# Fitting a minibinder to a winged helix-turn-helix protein

The surface this binder covers is largely helical, a hydrophobic patch bordered by charged side chains. It belongs to a winged helix-turn-helix domain-containing protein from Bacteroidales.

Target sequence: MMEKTKIGVNAGKVWRILNEKGELSMFDLCRDLGLTFEDVVLAIGWLARENKIFLRKRDEMLFASIENIEFTFG

Starting minibinder, 81 residues: DEDDELLDRYIRLARERYRSAKSTRERFSSPYISLFLFAVLVLAPGSDLSEEERRELFAELLERDPDAAIALEVYEEAVRA

The two are predicted to dock like this:
Amino acid sequence: MMEKTKIGVNAGKVWRILNEKGELSMFDLCRDLGLTFEDVVLAIGWLARENKIFLRKRDEMLFASIENIEFTFG
Amino acid sequence: DEDDELLDRYIRLARERYRSAKSTRERFSSPYISLFLFAVLVLAPGSDLSEEERRELFAELLERDPDAAIALEVYEEAVRA
């Protein structure tokens, strides 16, 4: 019951901070939002299912960003 | 509804497994990322996957990453409850 609602709220927080700061790592998201690892992963998955973010791996860490602003083609 | 209850049970069980296994070094490990991502990518409303399709995804995941067995164990437990 409560988990889906919490995921939606947290997804909104992740969406907003990525819109403000661009690309952030999973660690940065946990730190800056004050969320646990599992809550960040759930929110990221929610946004990814809706095709709202890009994920890439760099140096063994996952980074999330809102659509690549530098390039507009696929 | 039934899918929302399954998702809720899965996430509760996944949190328990994560806390029970808890090594600080494992916090960002692949098995635990997969454990929680499965909840939203496969189980969340709007995925429109049948139970059979979900089990097929688990089978594919286990062929590629045996560490995903934790996610399957949690899924089976959630389904039984």

Every verdict on binding here comes from a prediction, and the structures too are computed, not measured. Each step changes binder residues in the parent, the best design so far, and its changes carry forward only if they rank higher.

## Helix 3 and its surroundings

Step 1. What does tyrosine in place of Phe36 do?

Prediction: Computed binding goes down sharply. Phe36 rests against the target's Glu38, Val41 and Leu42, while the variant cannot be placed reliably. The added hydroxyl may be costly to bury there.

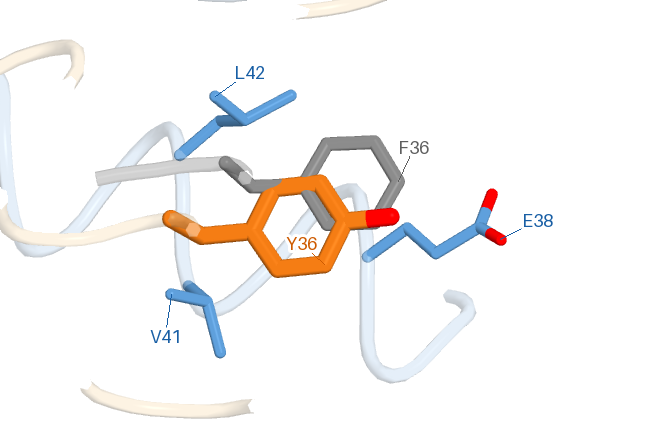
Tyrosine in place of Phe36 by target Glu38, Val41 and Leu42, with the old side chain gray, the new orange and target residues blue. These views use one predicted model apiece and draw its polar contacts as dashes; the text counts only contacts that most of the models share.

Step 2. How does glutamine in place of Leu41 fare?

Prediction: It ranks about level. Leucine grazes target Gly45 and Arg49. The glutamine's backbone hydrogen-bonds to that arginine, and binder Arg19 gains a salt bridge to target Glu38, with no net benefit.

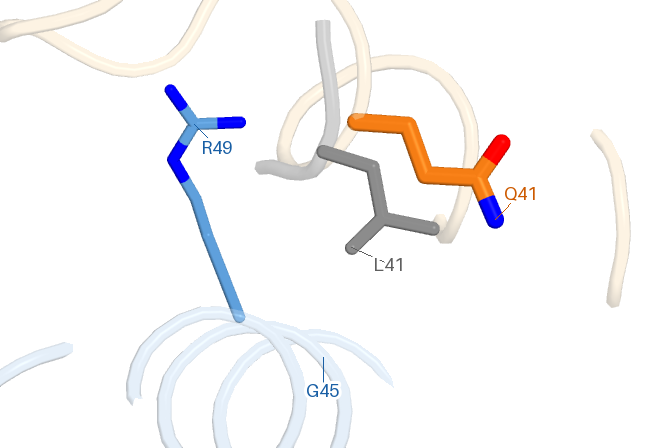
Glutamine in place of Leu41, near target Gly45 and Arg49.

Step 3. What about phenylalanine in place of Leu7 and arginine in place of Leu57?

Prediction: The pair comes out ahead and becomes the parent. Leu7 has no lasting contact, whereas the larger ring reaches target Glu3, Lys4 and Ile7. Position 57 stays off the interface, so the ring is the likelier cause, though neither change is tested alone.

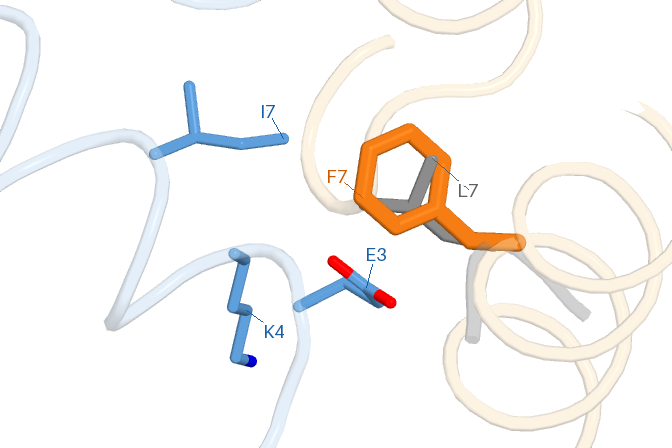
Phenylalanine in place of Leu7, with target Glu3, Lys4 and Ile7.

Step 4. What follows from glutamate in place of Arg27 and glycine in place of Leu41?

Prediction: The pair is tolerated, with no gain. Glu27 leans on target Phe37, which arginine only brushes, and glycine gives up leucine's contact with target Arg49.

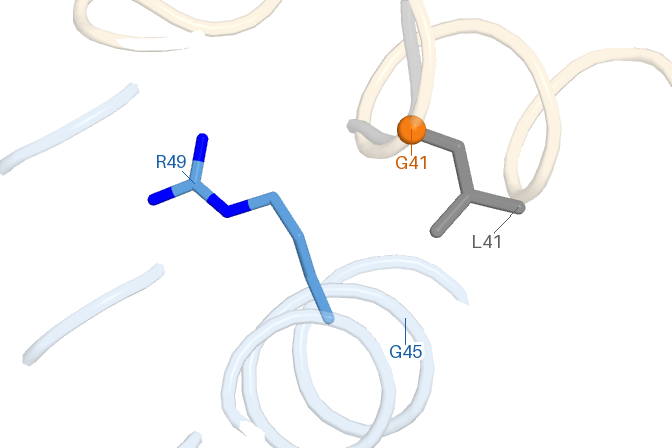
Glycine in place of Leu41, near target Gly45 and Arg49.

## The target's acidic patch and Phe37

Step 5. Does valine in place of Ile11 matter?

Prediction: Computed binding holds steady. Both branched side chains meet target Glu3 and Leu42, so isoleucine's extra carbon seems dispensable.

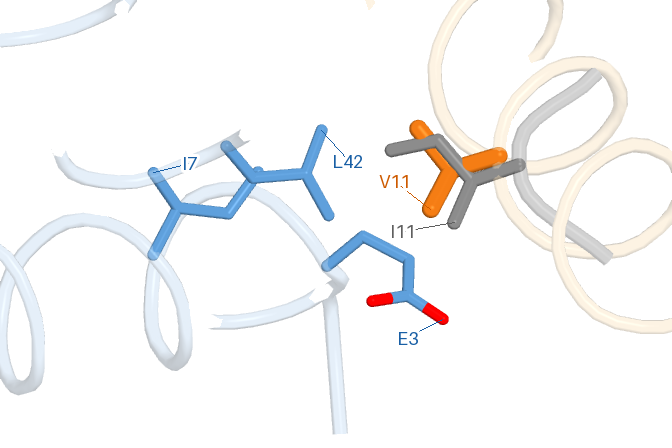
Valine in place of Ile11, with target Glu3, Ile7 and Leu42.

Step 6. And tryptophan in place of Arg15?

Prediction: It ranks far lower. Arg15 forms salt bridges with target Glu3, Glu38 and Asp39, despite the target's positive Lys6 nearby. No convincing complex emerges with tryptophan, probably because a bulky neutral ring cannot complement those acids.

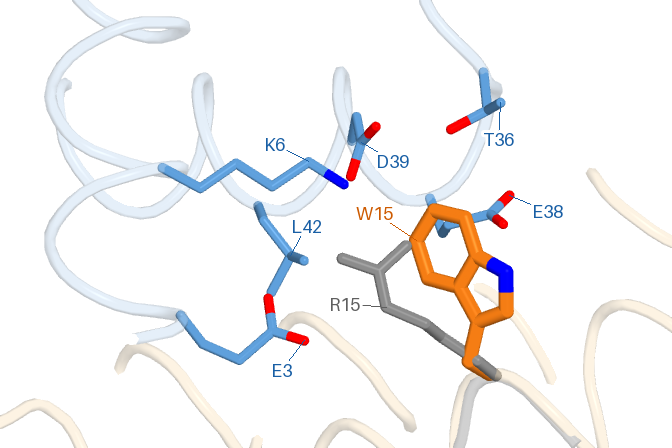
Tryptophan in place of Arg15, overlaid on the parent's pose by target Glu3, Glu38 and Asp39.

Step 7. How do leucine in place of Tyr18 and alanine in place of Ile33 compare?

Prediction: They come out behind. Leu18 still meets target Phe37 and Glu38, while Ala33 keeps target Phe37 and trades Leu62 for Val41. Contacts shift elsewhere too, with binder Asp8 and Ile11 no longer lying against target Glu3. The smaller side chains may loosen the fit.

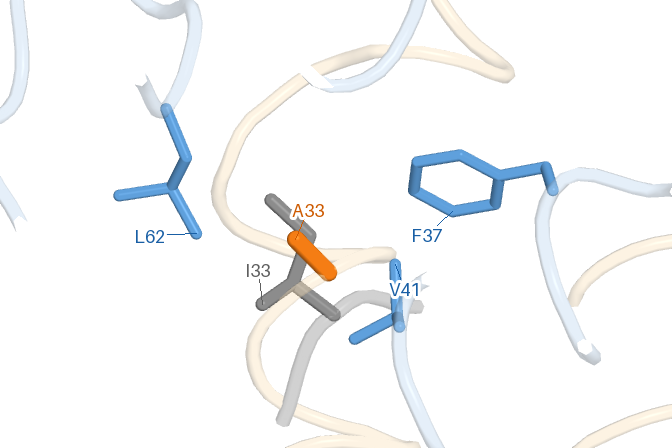
Alanine in place of Ile33, with target Phe37, Val41 and Leu62.

Step 8. What happens with glycine in place of Arg27?

Prediction: The ranking hardly moves. Either residue only skims target Phe37, suggesting that this side chain contributes little.

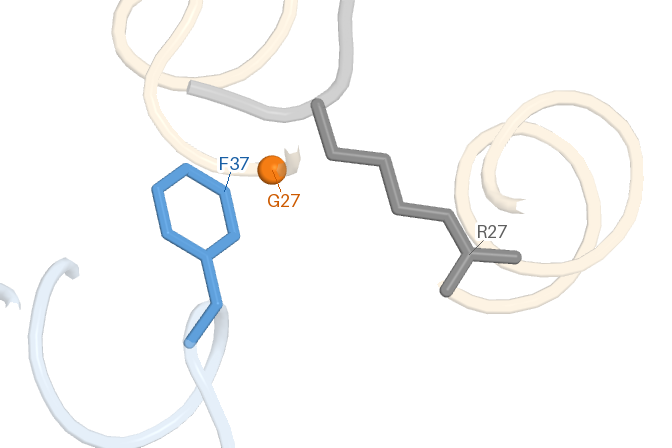
Glycine in place of Arg27, beside target Phe37.

Step 9. What of valine in place of Phe7 and lysine in place of Arg15?

Prediction: The variant is far inferior by the score. Valine loses the ring's contacts with target Glu3, Lys4 and Ile7. Lysine keeps salt bridges to target Glu3 and Asp39, but not Glu38. The two effects cannot be separated.

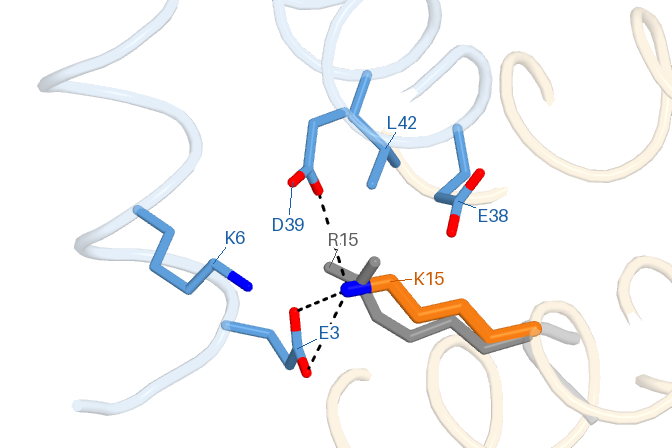
Lysine in place of Arg15, with target Glu3, Glu38 and Asp39.

Step 10. Where do tyrosine in place of Arg15, glutamate in place of Phe36 and tryptophan in place of Ala44 lead?

Prediction: Computed binding falls steeply, and the binder has no dependable placement. Ala44 only grazes target Trp46 and Arg49. Likelier causes are the loss of Arg15's salt bridges and a new negative charge beside target Glu38, Val41 and Leu42.

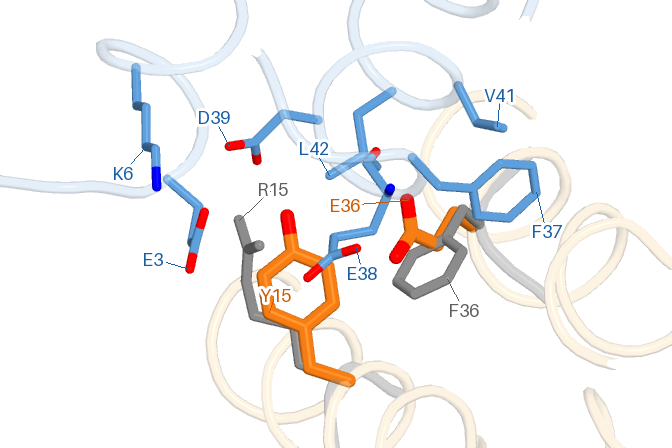
Tyrosine in place of Arg15 and glutamate in place of Phe36, overlaid on the parent's pose near target Glu38, Asp39, Val41 and Leu42.

## Around the target's Gly45

Step 11. What does proline in place of Val40 do?

Prediction: It ranks far higher and joins the parent. Valine touches target Leu42, Gly45 and Trp46, and proline keeps the latter two. Proline often disrupts helices, but its compact ring may sit well over glycine, which has no side chain. The contacts alone do not explain so large a gain.

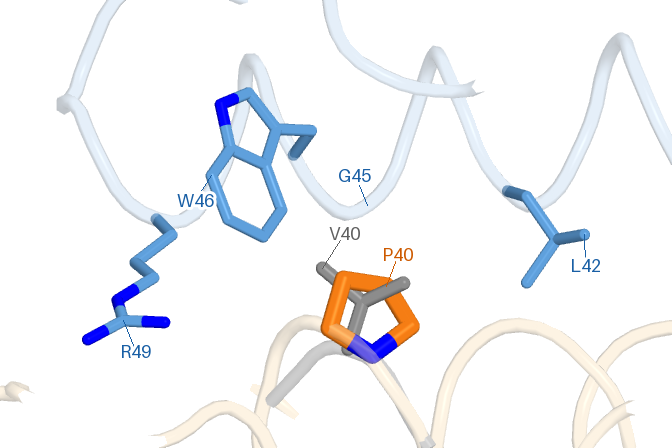
Proline in place of Val40, with target Leu42, Gly45, Trp46 and Arg49.

Step 12. How about histidine in place of Ile11 and glutamate in place of Leu37?

Prediction: The pair is severely damaging. Ile11 contacts target Glu3 and Leu42, and Leu37 covers target Val41 and Ile44. The variant yields no trustworthy arrangement, plausibly because polar groups would shed water to face mostly hydrocarbon.

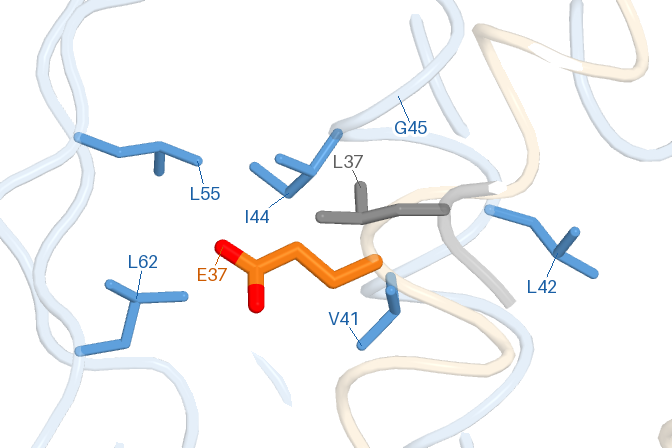
Glutamate in place of Leu37, overlaid on the parent's pose by target Val41, Ile44 and Leu55.

Step 13. And asparagine in place of Leu37 with tryptophan in place of Arg57?

Prediction: This design comes out far behind. Asn37 keeps target Val41 and hydrogen-bonds to the backbone of target Gly45, but loses target Ile44. Position 57 still makes no lasting contact, so the new bond may be poor compensation for leucine's packing.

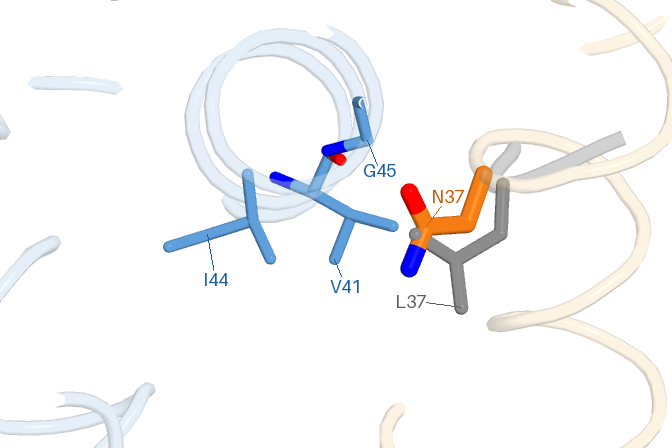
Asparagine in place of Leu37, with target Val41, Ile44 and Gly45.

## The rim of the interface

Step 14. What comes of histidine in place of Tyr18, glutamine in place of Leu41 and leucine in place of Ala44?

Prediction: Computed binding drops a long way. His18 keeps tyrosine's partners and adds a hydrogen bond to target Glu38, which loses its salt bridge with binder Arg15. Gln41 leaves target Ala48, and Leu44 adds target Arg49. These shifts single out no cause.

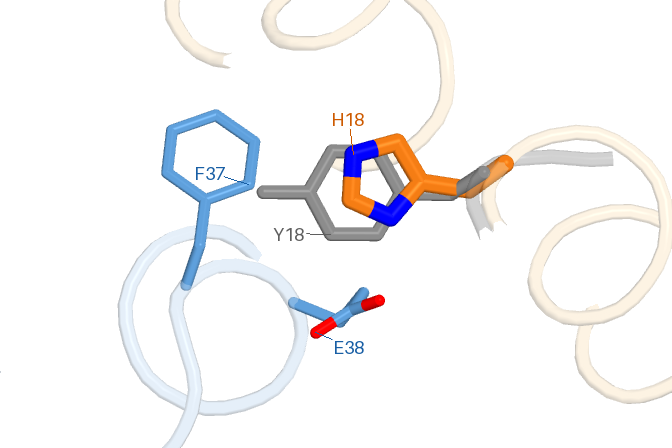
Histidine in place of Tyr18, beside target Phe37 and Glu38.

Step 15. How do tyrosine in place of Phe7 and aspartate in place of Glu63 fare?

Prediction: They rank much lower. Tyr7 retains target Lys4 and Ile7 but loses Glu3, while position 63 stays off the interface. The hydroxyl may fit poorly, though aspartate could also weaken the binder's fourth helix.

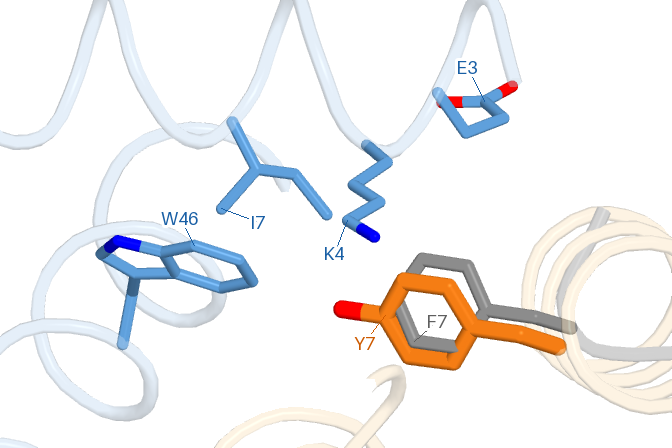
Tyrosine in place of Phe7, with target Glu3, Lys4, Ile7 and Trp46.

Step 16. What about alanine in place of Ser20, threonine in place of Phe28 and glutamine in place of Leu41?

Prediction: The trio is superior by the score and carries forward. Position 20 has no steady partner, Thr28 preserves contact with target Phe37, and Gln41 withdraws from target Ala48, only brushing Arg49. Binder Ser47 gains a hydrogen bond to that arginine. Binder Arg15 loses its bridge to target Glu38 but also escapes the like charge of target Lys6. No single change can claim the credit.

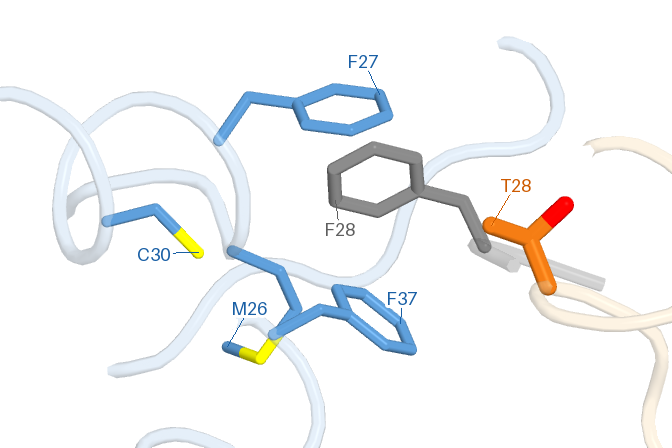
Threonine in place of Phe28, with target Met26, Phe27, Cys30 and Phe37.

Step 17. What happens with tyrosine in place of both Asp4 and Thr28?

Prediction: Computed binding goes down, and the parent stays. Tyr4 still touches target Lys4 but cannot form aspartate's salt bridge with it, while Tyr28 meets target Phe37 as threonine does. The lost charge pair is a plausible but unproven cause.

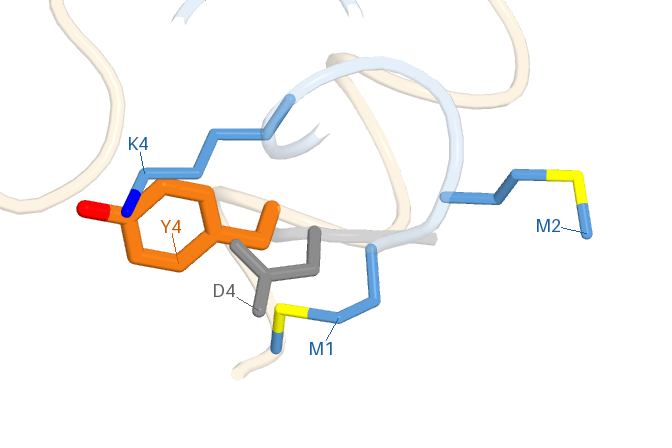
Tyrosine in place of Asp4, with target Met1, Met2 and Lys4.

## What this surface wants

The best design overall comes from step 16 and ranks far above the start, with a confidently predicted interface. Its new residues are Phe7, Ala20, Thr28, Pro40, Gln41 and Arg57.

Final sequence: DEDDELFDRYIRLARERYRAAKSTRERTSSPYISLFLFAPQVLAPGSDLSEEERRERFAELLERDPDAAIALEVYEEAVRA

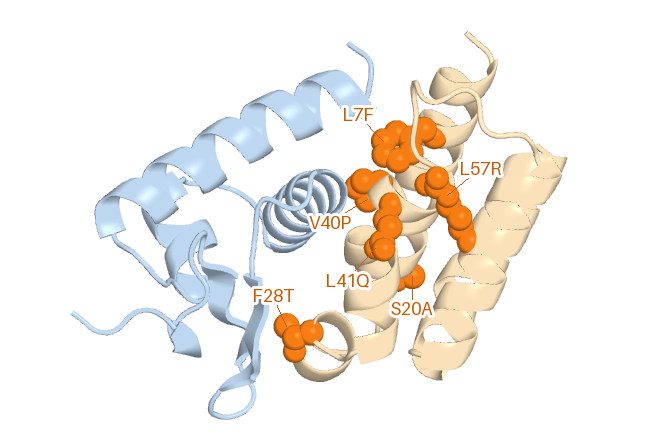
The final complex, with the target pale blue, the binder pale orange and side chains that differ from the start as orange spheres.

The predictions favor a nonpolar centre on the binder: Phe36 against target Val41 and Leu42, Leu37 against target Val41 and Ile44, and Pro40, the clearest individual gain, over target Gly45 and Trp46. Along helix 1, they favor phenylalanine at 7, isoleucine or valine at 11, Arg15 facing the target's acids, and probably Asp4 opposite target Lys4. Binder Tyr18 and Ile33 appear worth keeping beside target Phe37, though that evidence comes from combined changes.

Binder positions 27 and 41 are permissive. The predictions argue against a hydroxyl on the ring at 36 and perhaps at 7, an aromatic at 15 and, less directly, polar residues at 37. On this surface, an extra modelled hydrogen bond is no guarantee of a higher rank.